An acidic protein surface with exposed aromatic rings poses a mixed chemical problem: a binder must cover the rings while accommodating the carboxylates and backbone carbonyls around them. The site considered here, made of short strands and loops, lies on the ferredoxin subunit of a non-heme iron oxygenase from Microbacterium. All structures and effects on binding described below come from computation, not from experiment.

Target sequence: MQEGIVVASVGDIDEGWAIKVDASVLGTVDDVAVFNDRGEYFALDDSCSHMNGSLSDGYIDAGVVECPNHAGRFCLRDGSVVSEPATEPMATHRVTVEGTEIRVTPNPARIAP

Starting minibinder: MVTARDILELLRAARELVRRGEAIVRLRAGEDRGRSYVLFWFMLPDGRAFKIQLWLPSRRPYQAKYGRQRIVVSEADAERILRLYEELR

A model of the two together, with the target as the first chain:
């Protein structure tokens, strides 16, 4: 059984970039950003916890994303705060790559009612 | 559609904002699937952000990306982009 929802193919997300997946695709409360950092894929809620900036537009470097709206920095792997002004971690979602498919399994805590 | 001229005009305008302290730039060089690249990330005074990425193949045409658009750029235009990258570094 393959888990998760296909959101992209390998090659659709360049290294150093992200895509924004609409909440309606995943059944989540917020849109989800899917990042490619050095060939690994990660997913966080797209709305930055600090100021609601879009993390899919953020600066990605060495496992960290910087929010474009007042510069909170978050670890891509676990959503933890790396630097102020952010104080609250981001929710993560599980990403798997199966063949050429990039799949997201939404975090159960972020499923929309 | 976006052209190399559009990209250069955008980079030059953003450079001037950075020089005045009105925008922030982050720069990265990296490798993706065997191709070296340089990347600009700008945060503008209005809170918008954008990226420009230039791939640096040794034997293939240079390629630039802005948003979802990819274009082939000439060696001359790639050199102009690279000079802006080095200037901002």

The 89-residue binder meets the target mainly through its strands, facing Asp14 to Trp17, Asp57 to Ile60, Glu66 and Pro68 of the target. Each candidate is made from, and compared with, the incumbent, the best design up to that point. All mutations are in the binder.

The first candidate carries Ala49Glu, and the predicted effect is strongly negative. Binder Ala49, on strand 3, only grazes target Asp57 and Pro68. With glutamate there, no reliable complex is modelled. A longer, acidic side chain plausibly crowds this spot and is repelled by Asp57.

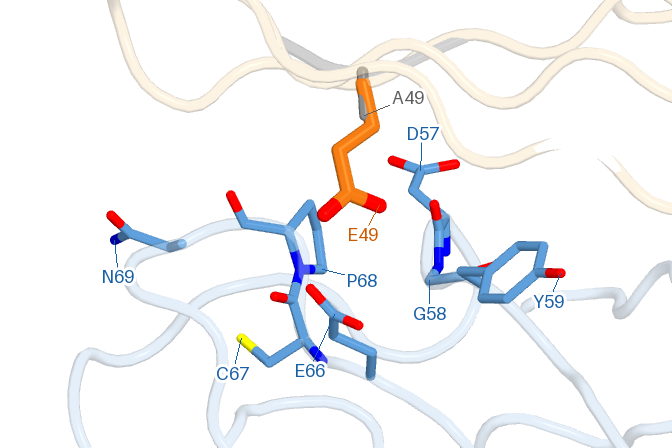
Ala49Glu laid onto the earlier pose near target Asp57 and Pro68, with the old side chain gray, the new one orange and target residues blue. Throughout, dashed lines are the polar contacts of just the one model drawn; the description keeps to bonds found in a majority of the models.

Met43Ala has a positive predicted effect and becomes the incumbent. On strand 2, the alanine still rests against target Pro68, as the methionine did, and binder Ala49 now settles against that proline too. Removing bulk may let the sheet fit more closely around the ring.

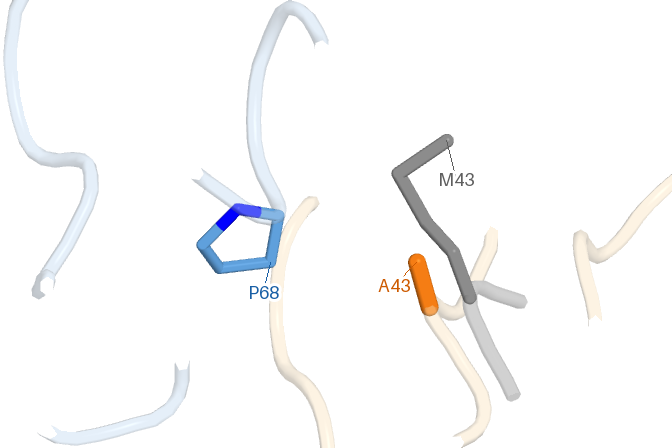
Met43Ala beside target Pro68.

For Asp32Gln with Lys65Leu, the predicted effect is negative. Glutamine on strand 1 keeps the contacts with target Glu15 and removes a like-charge approach to target Asp14. Leucine on strand 4, however, forfeits the salt bridge to Asp14 and touches only target Trp17. Binder Arg28 and Tyr37 also lose polar links to Glu15, and binder Leu27 its backbone hydrogen bond to target Tyr59. These losses seem to outweigh any relief of repulsion.

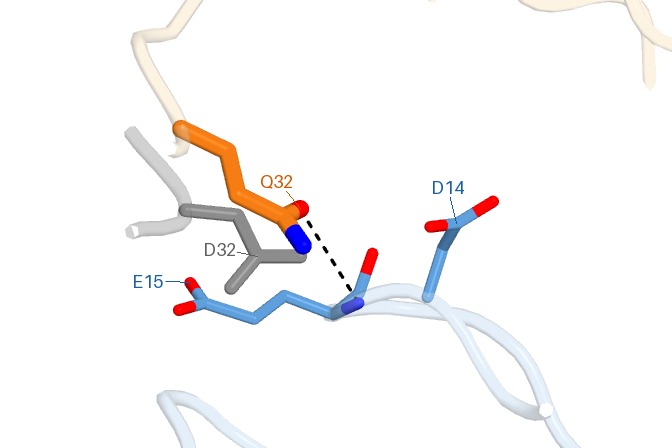
Asp32Gln with target Asp14 and Glu15.

Combining Lys51Ala and Gln53Phe gives a strongly negative predicted effect. In the incumbent, both strand 3 residues lie against target Trp17, with Lys51 hydrogen-bonding to the backbone of target Gly16 and Gln53 to the tryptophan itself. Neither new side chain can make such bonds, and no dependable binding arrangement emerges. The pair does not show which loss matters more.

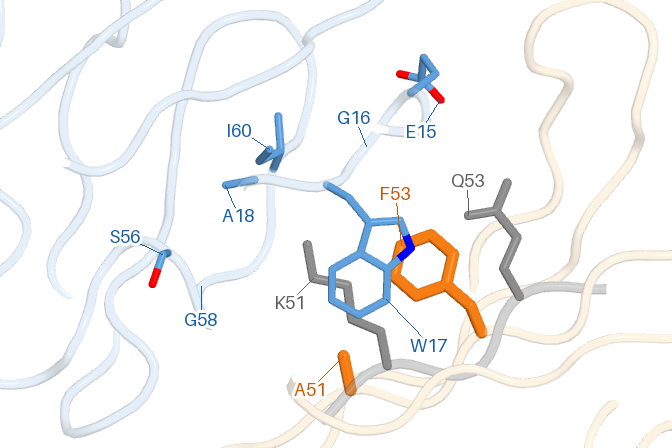
Lys51Ala and Gln53Phe near target Gly16, Trp17 and Gly58.

Tyr37Arg and Leu39Ser, both on strand 2, are negative in predicted effect. Arginine replaces the tyrosine's hydrogen bond to target Glu15 with a salt bridge and a bond to its backbone. Serine gives up the leucine's light contact with target Gly16, Trp17 and Tyr59, while binder Arg28 loses its hold on target Tyr59 and Ile60. The added charge pair apparently cannot offset this loosening.

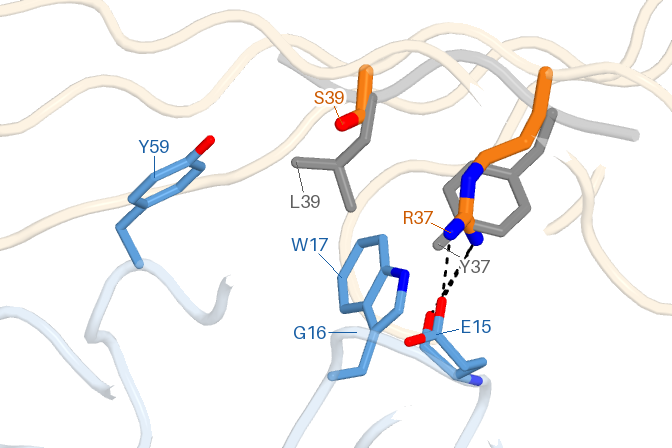
Tyr37Arg and Leu39Ser with target Glu15, Gly16, Trp17 and Tyr59.

The next candidate pairs Gln53Met with Lys65Leu, and its predicted effect is negative. Both new side chains still cover target Trp17, but the hydrogen bond to it and the salt bridge to target Asp14 disappear. Binder Arg28 also leaves target Tyr59. The result suggests that nonpolar contact alone is a poor substitute here, although neither mutation is isolated.

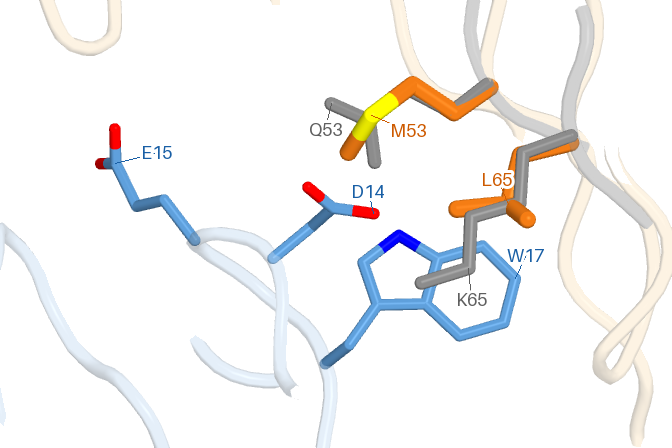
Gln53Met and Lys65Leu with target Asp14, Glu15 and Trp17.

With Glu31Gln and Gly67Asp, the predicted effect is neutral. Binder position 31, on strand 1, brushes target Glu15 with either side chain, and loop position 67 loses only a marginal contact with target Trp17. Both appear peripheral, and the incumbent stays.

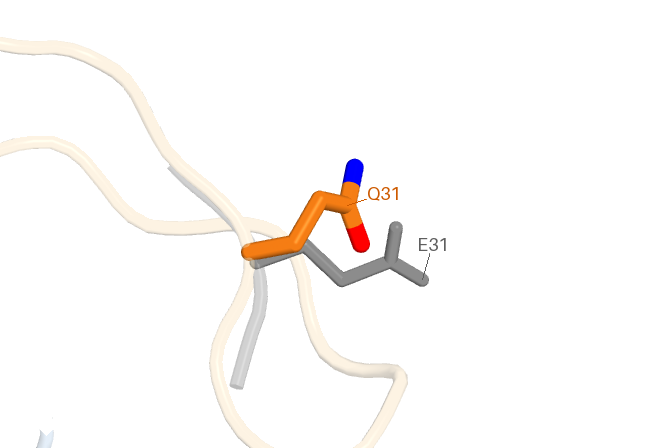
Glu31Gln, with no target residue close enough to be drawn.

Tyr37Leu leaves predicted binding essentially unchanged. The hydrogen bond to target Glu15 goes and the leucine finds no lasting partner, while binder Arg28 gains contact with target Asp61. The bond is either dispensable or compensated. The incumbent keeps its tyrosine.

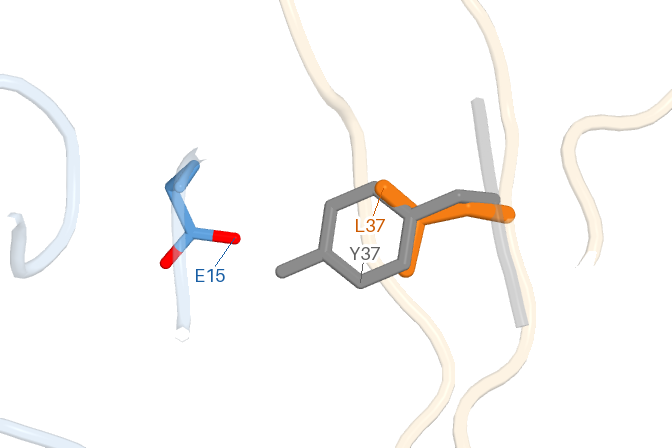
Tyr37Leu beside target Glu15.

Leu27Val together with Ile52Val yields a positive predicted effect, and both are carried forward. Binder position 27, on strand 1, trades a backbone hydrogen bond to target Tyr59 for a faint contact, and position 52, on strand 3, stays clear of the target. The neighbouring binder Arg28 now lies against target Asp61, but that also happened with Tyr37Leu without benefit. The contacts therefore do not fully explain the gain.

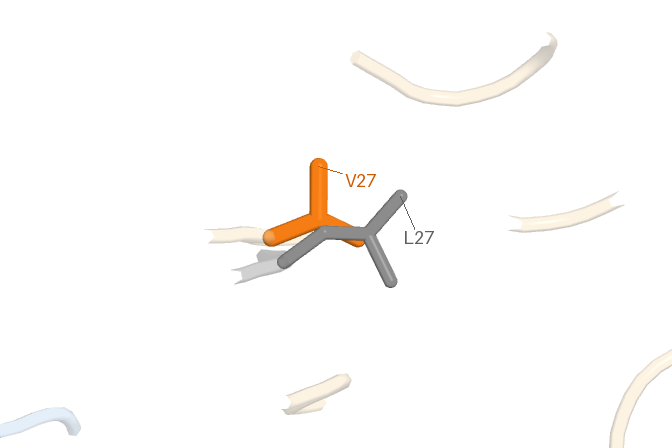
Leu27Val, with no target residue within drawing range.

The predicted effect of Trp41Leu with Trp55Tyr is strongly negative. Binder Trp41, on strand 2, spans target Gly58, Tyr59 and Pro68 and hydrogen-bonds to the backbone of target Asp57. Leucine retains only Gly58 and Tyr59. On strand 3, Tyr55 hydrogen-bonds to target Asp14 where the tryptophan lay against it, and binder Lys51 gains a bond to the Gly58 backbone. Loss of the broad indole at 41 is the likelier cause, though it is not tested alone.

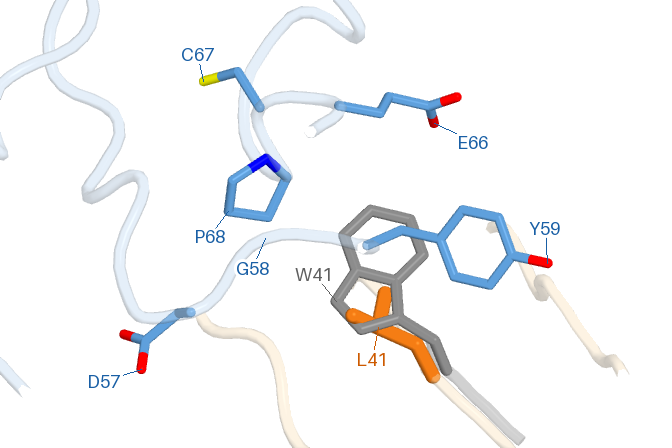
Trp41Leu among target Asp57, Gly58, Tyr59 and Pro68.

Arg28Gln plus Lys51Ala produces a large negative predicted effect. In the incumbent, Arg28 on strand 1 lies along target Tyr59, hydrogen-bonds to the backbone of target Ile60 and forms a salt bridge with target Asp61. With both it and Lys51 replaced, the binder cannot be placed with confidence. Stripping positive charge from a face that meets an acidic site is a plausible cause, but the arginine's share is unknown.

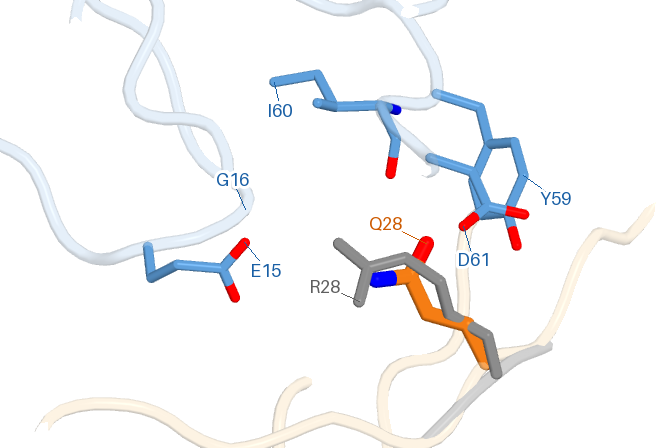
Arg28Gln laid onto the earlier pose near target Glu15, Tyr59, Ile60 and Asp61.

For Arg26Leu, the predicted effect is negative. On strand 1, leucine preserves the contact with target Tyr59 but cannot form the salt bridge to target Glu66. This single mutation suggests that the charged tip contributes beyond what the aliphatic stem provides.

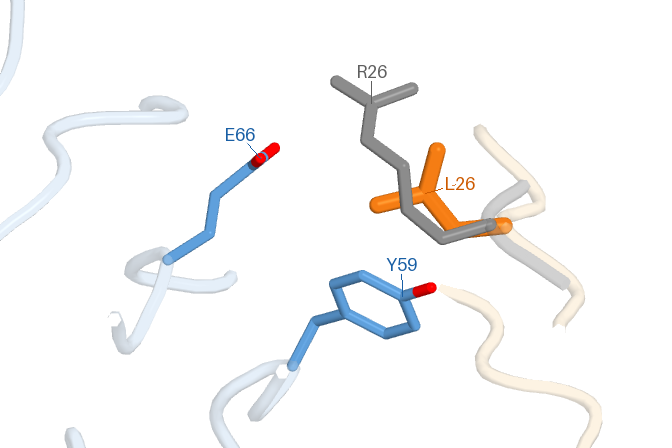
Arg26Leu with target Tyr59 and Glu66.

Val27Trp has a negative predicted effect. The backbone hydrogen bond to target Tyr59 returns and binder Leu39 closes onto that ring, but binder Arg26 now approaches the like-charged target Arg73. The bulky residue may shift the strand unfavourably. As with Leu27, having this backbone bond does not mark the better design.

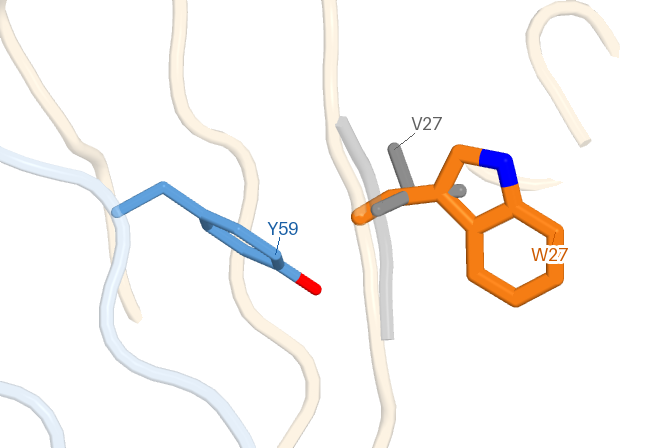
Val27Trp beside target Tyr59.

A candidate with Glu31Tyr and Gly47Gln is neutral in predicted effect and is not retained. Binder position 31 again only skims target Glu15. Glutamine on strand 3 makes fuller contact with target Asn69 than the glycine did, but this extra coverage at the rim appears to add little.

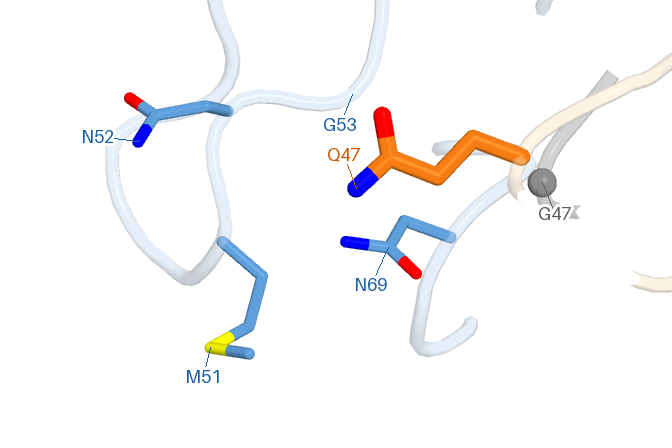
Gly47Gln near target Met51, Asn52, Gly53 and Asn69.

Lys51Leu, on its own, has a strongly negative predicted effect. The lysine lays its stem against target Trp17 and presents its amine to the backbone of target Gly16. Leucine is nonpolar, branched and unable to donate that bond, and no credible complex is obtained. This isolates Lys51 as important and suggests that its loss could account for both earlier Lys51Ala results.

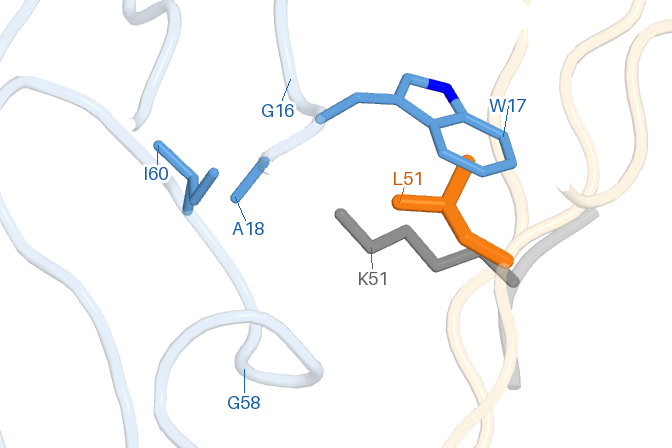
Lys51Leu among target Gly16, Trp17, Ala18, Gly58 and Ile60.

With Gln63Glu and Tyr66Val, both on strand 4, the predicted effect is positive, and this candidate takes over as incumbent. Position 63 stays away from the target, and Val66 just reaches target Trp17. Binder Lys51 now hydrogen-bonds to the backbone of target Gly58 as well as Gly16. The benefit may be indirect, through better seating of the lysine, and cannot be assigned to either mutation.

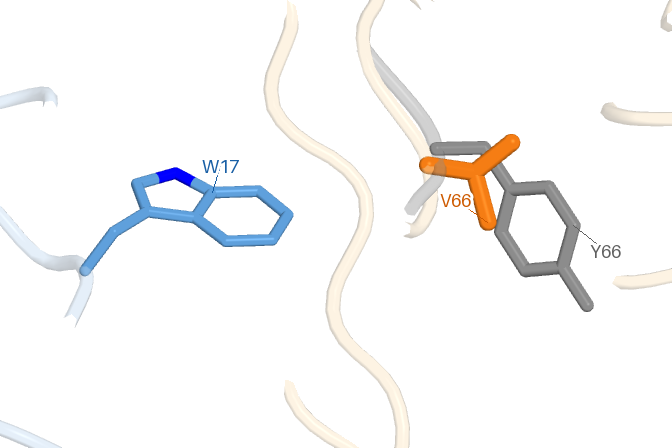
Tyr66Val near target Trp17.

Ala49Phe with Lys51Arg is strongly negative in predicted effect. Phenylalanine extends to target Asp57 as well as Pro68, and binder Ala43 loses the proline. Arginine keeps target Trp17 and the bond to the Gly58 backbone, but exchanges the Gly16 bond for one to the backbone of target Ser56 and also touches Asp57. The larger side chains may wedge the sheet out of position, so this does not establish whether arginine alone is tolerated.

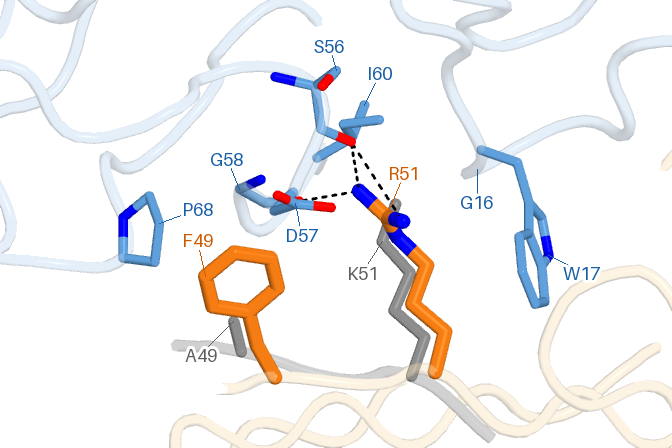
Ala49Phe and Lys51Arg with target Gly16, Trp17, Ser56, Asp57, Gly58 and Pro68.

For Ala49Val alone, the predicted effect is negative. Valine touches target Asp57 in addition to Pro68, and binder Lys51 loses its bond to the target Gly58 backbone. Together with the glutamate and phenylalanine results, this points to a space with little room beyond a methyl group.

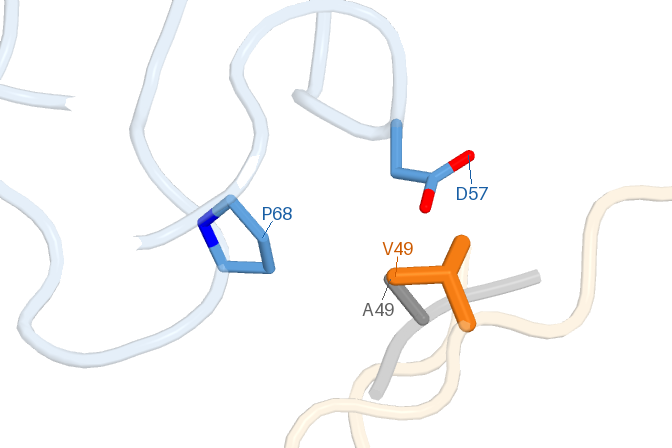
Ala49Val with target Asp57 and Pro68.

Ala29Pro combined with Ala49Val gives a negative predicted effect. Binder position 29, on strand 1, does not engage the target as either residue. Val49 again reaches target Asp57, and the bond from binder Lys51 to target Gly58 is again lost. The valine is probably sufficient to explain the result.

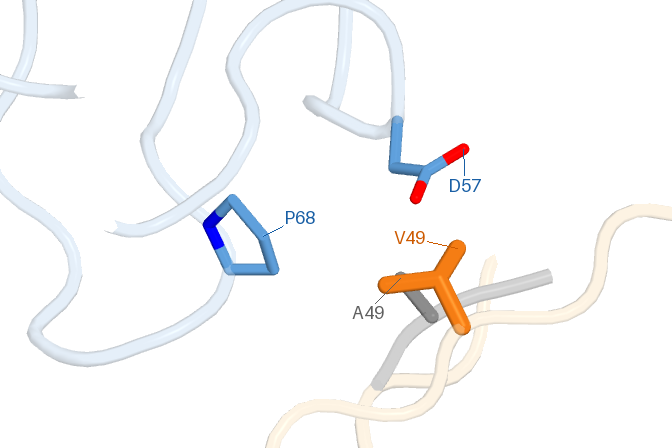
Ala49Val beside target Asp57 and Pro68.

The best design overall carries Met43Ala, Leu27Val, Ile52Val, Gln63Glu and Tyr66Val. Its predicted binding is far better than that of the start, and its interface is modelled with confidence.

Final minibinder: MVTARDILELLRAARELVRRGEAIVRVRAGEDRGRSYVLFWFALPDGRAFKVQLWLPSRRPYEAKVGRQRIVVSEADAERILRLYEELR

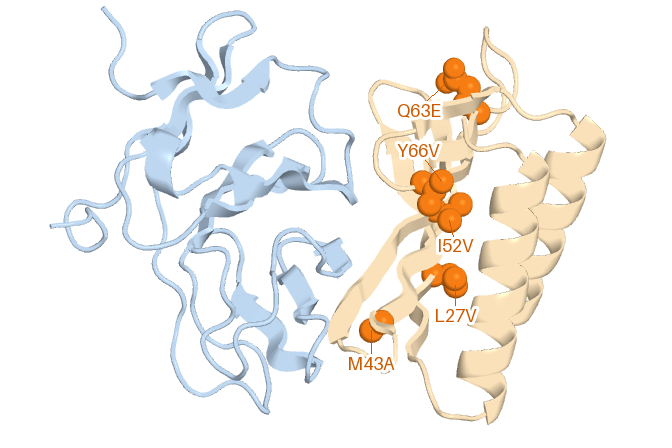
The whole final complex, with the target pale blue, the binder pale orange and the side chains that differ from the start as orange spheres.

Against this target, the predictions favor long, basic side chains that lie along an aromatic ring and end at an oxygen. The clearest case is binder Lys51, which covers target Trp17 and bonds to the backbones of Gly16 and Gly58. Binder Arg26 follows the same pattern with target Tyr59 and Glu66. Support from paired mutations is less direct for binder Arg28 at target Tyr59, Ile60 and Asp61, and for binder Lys65 at target Trp17 and Asp14. It is similarly indirect for a hydrogen-bonding Gln53 beside target Trp17 and a broad Trp41 over target Gly58, Tyr59 and Pro68. Binder Trp55 and Arg70 complete the contacts with target Asp14.

Around target Pro68, the predictions favor alanine at binder positions 43 and 49, and on strand 1 they prefer valine to tryptophan at 27. Binder position 31 tolerates varied side chains, and 37 accepts leucine. The changes to avoid are added bulk or negative charge at 49 and nonpolar replacements for the charged and hydrogen-bonding side chains that flank the target's rings.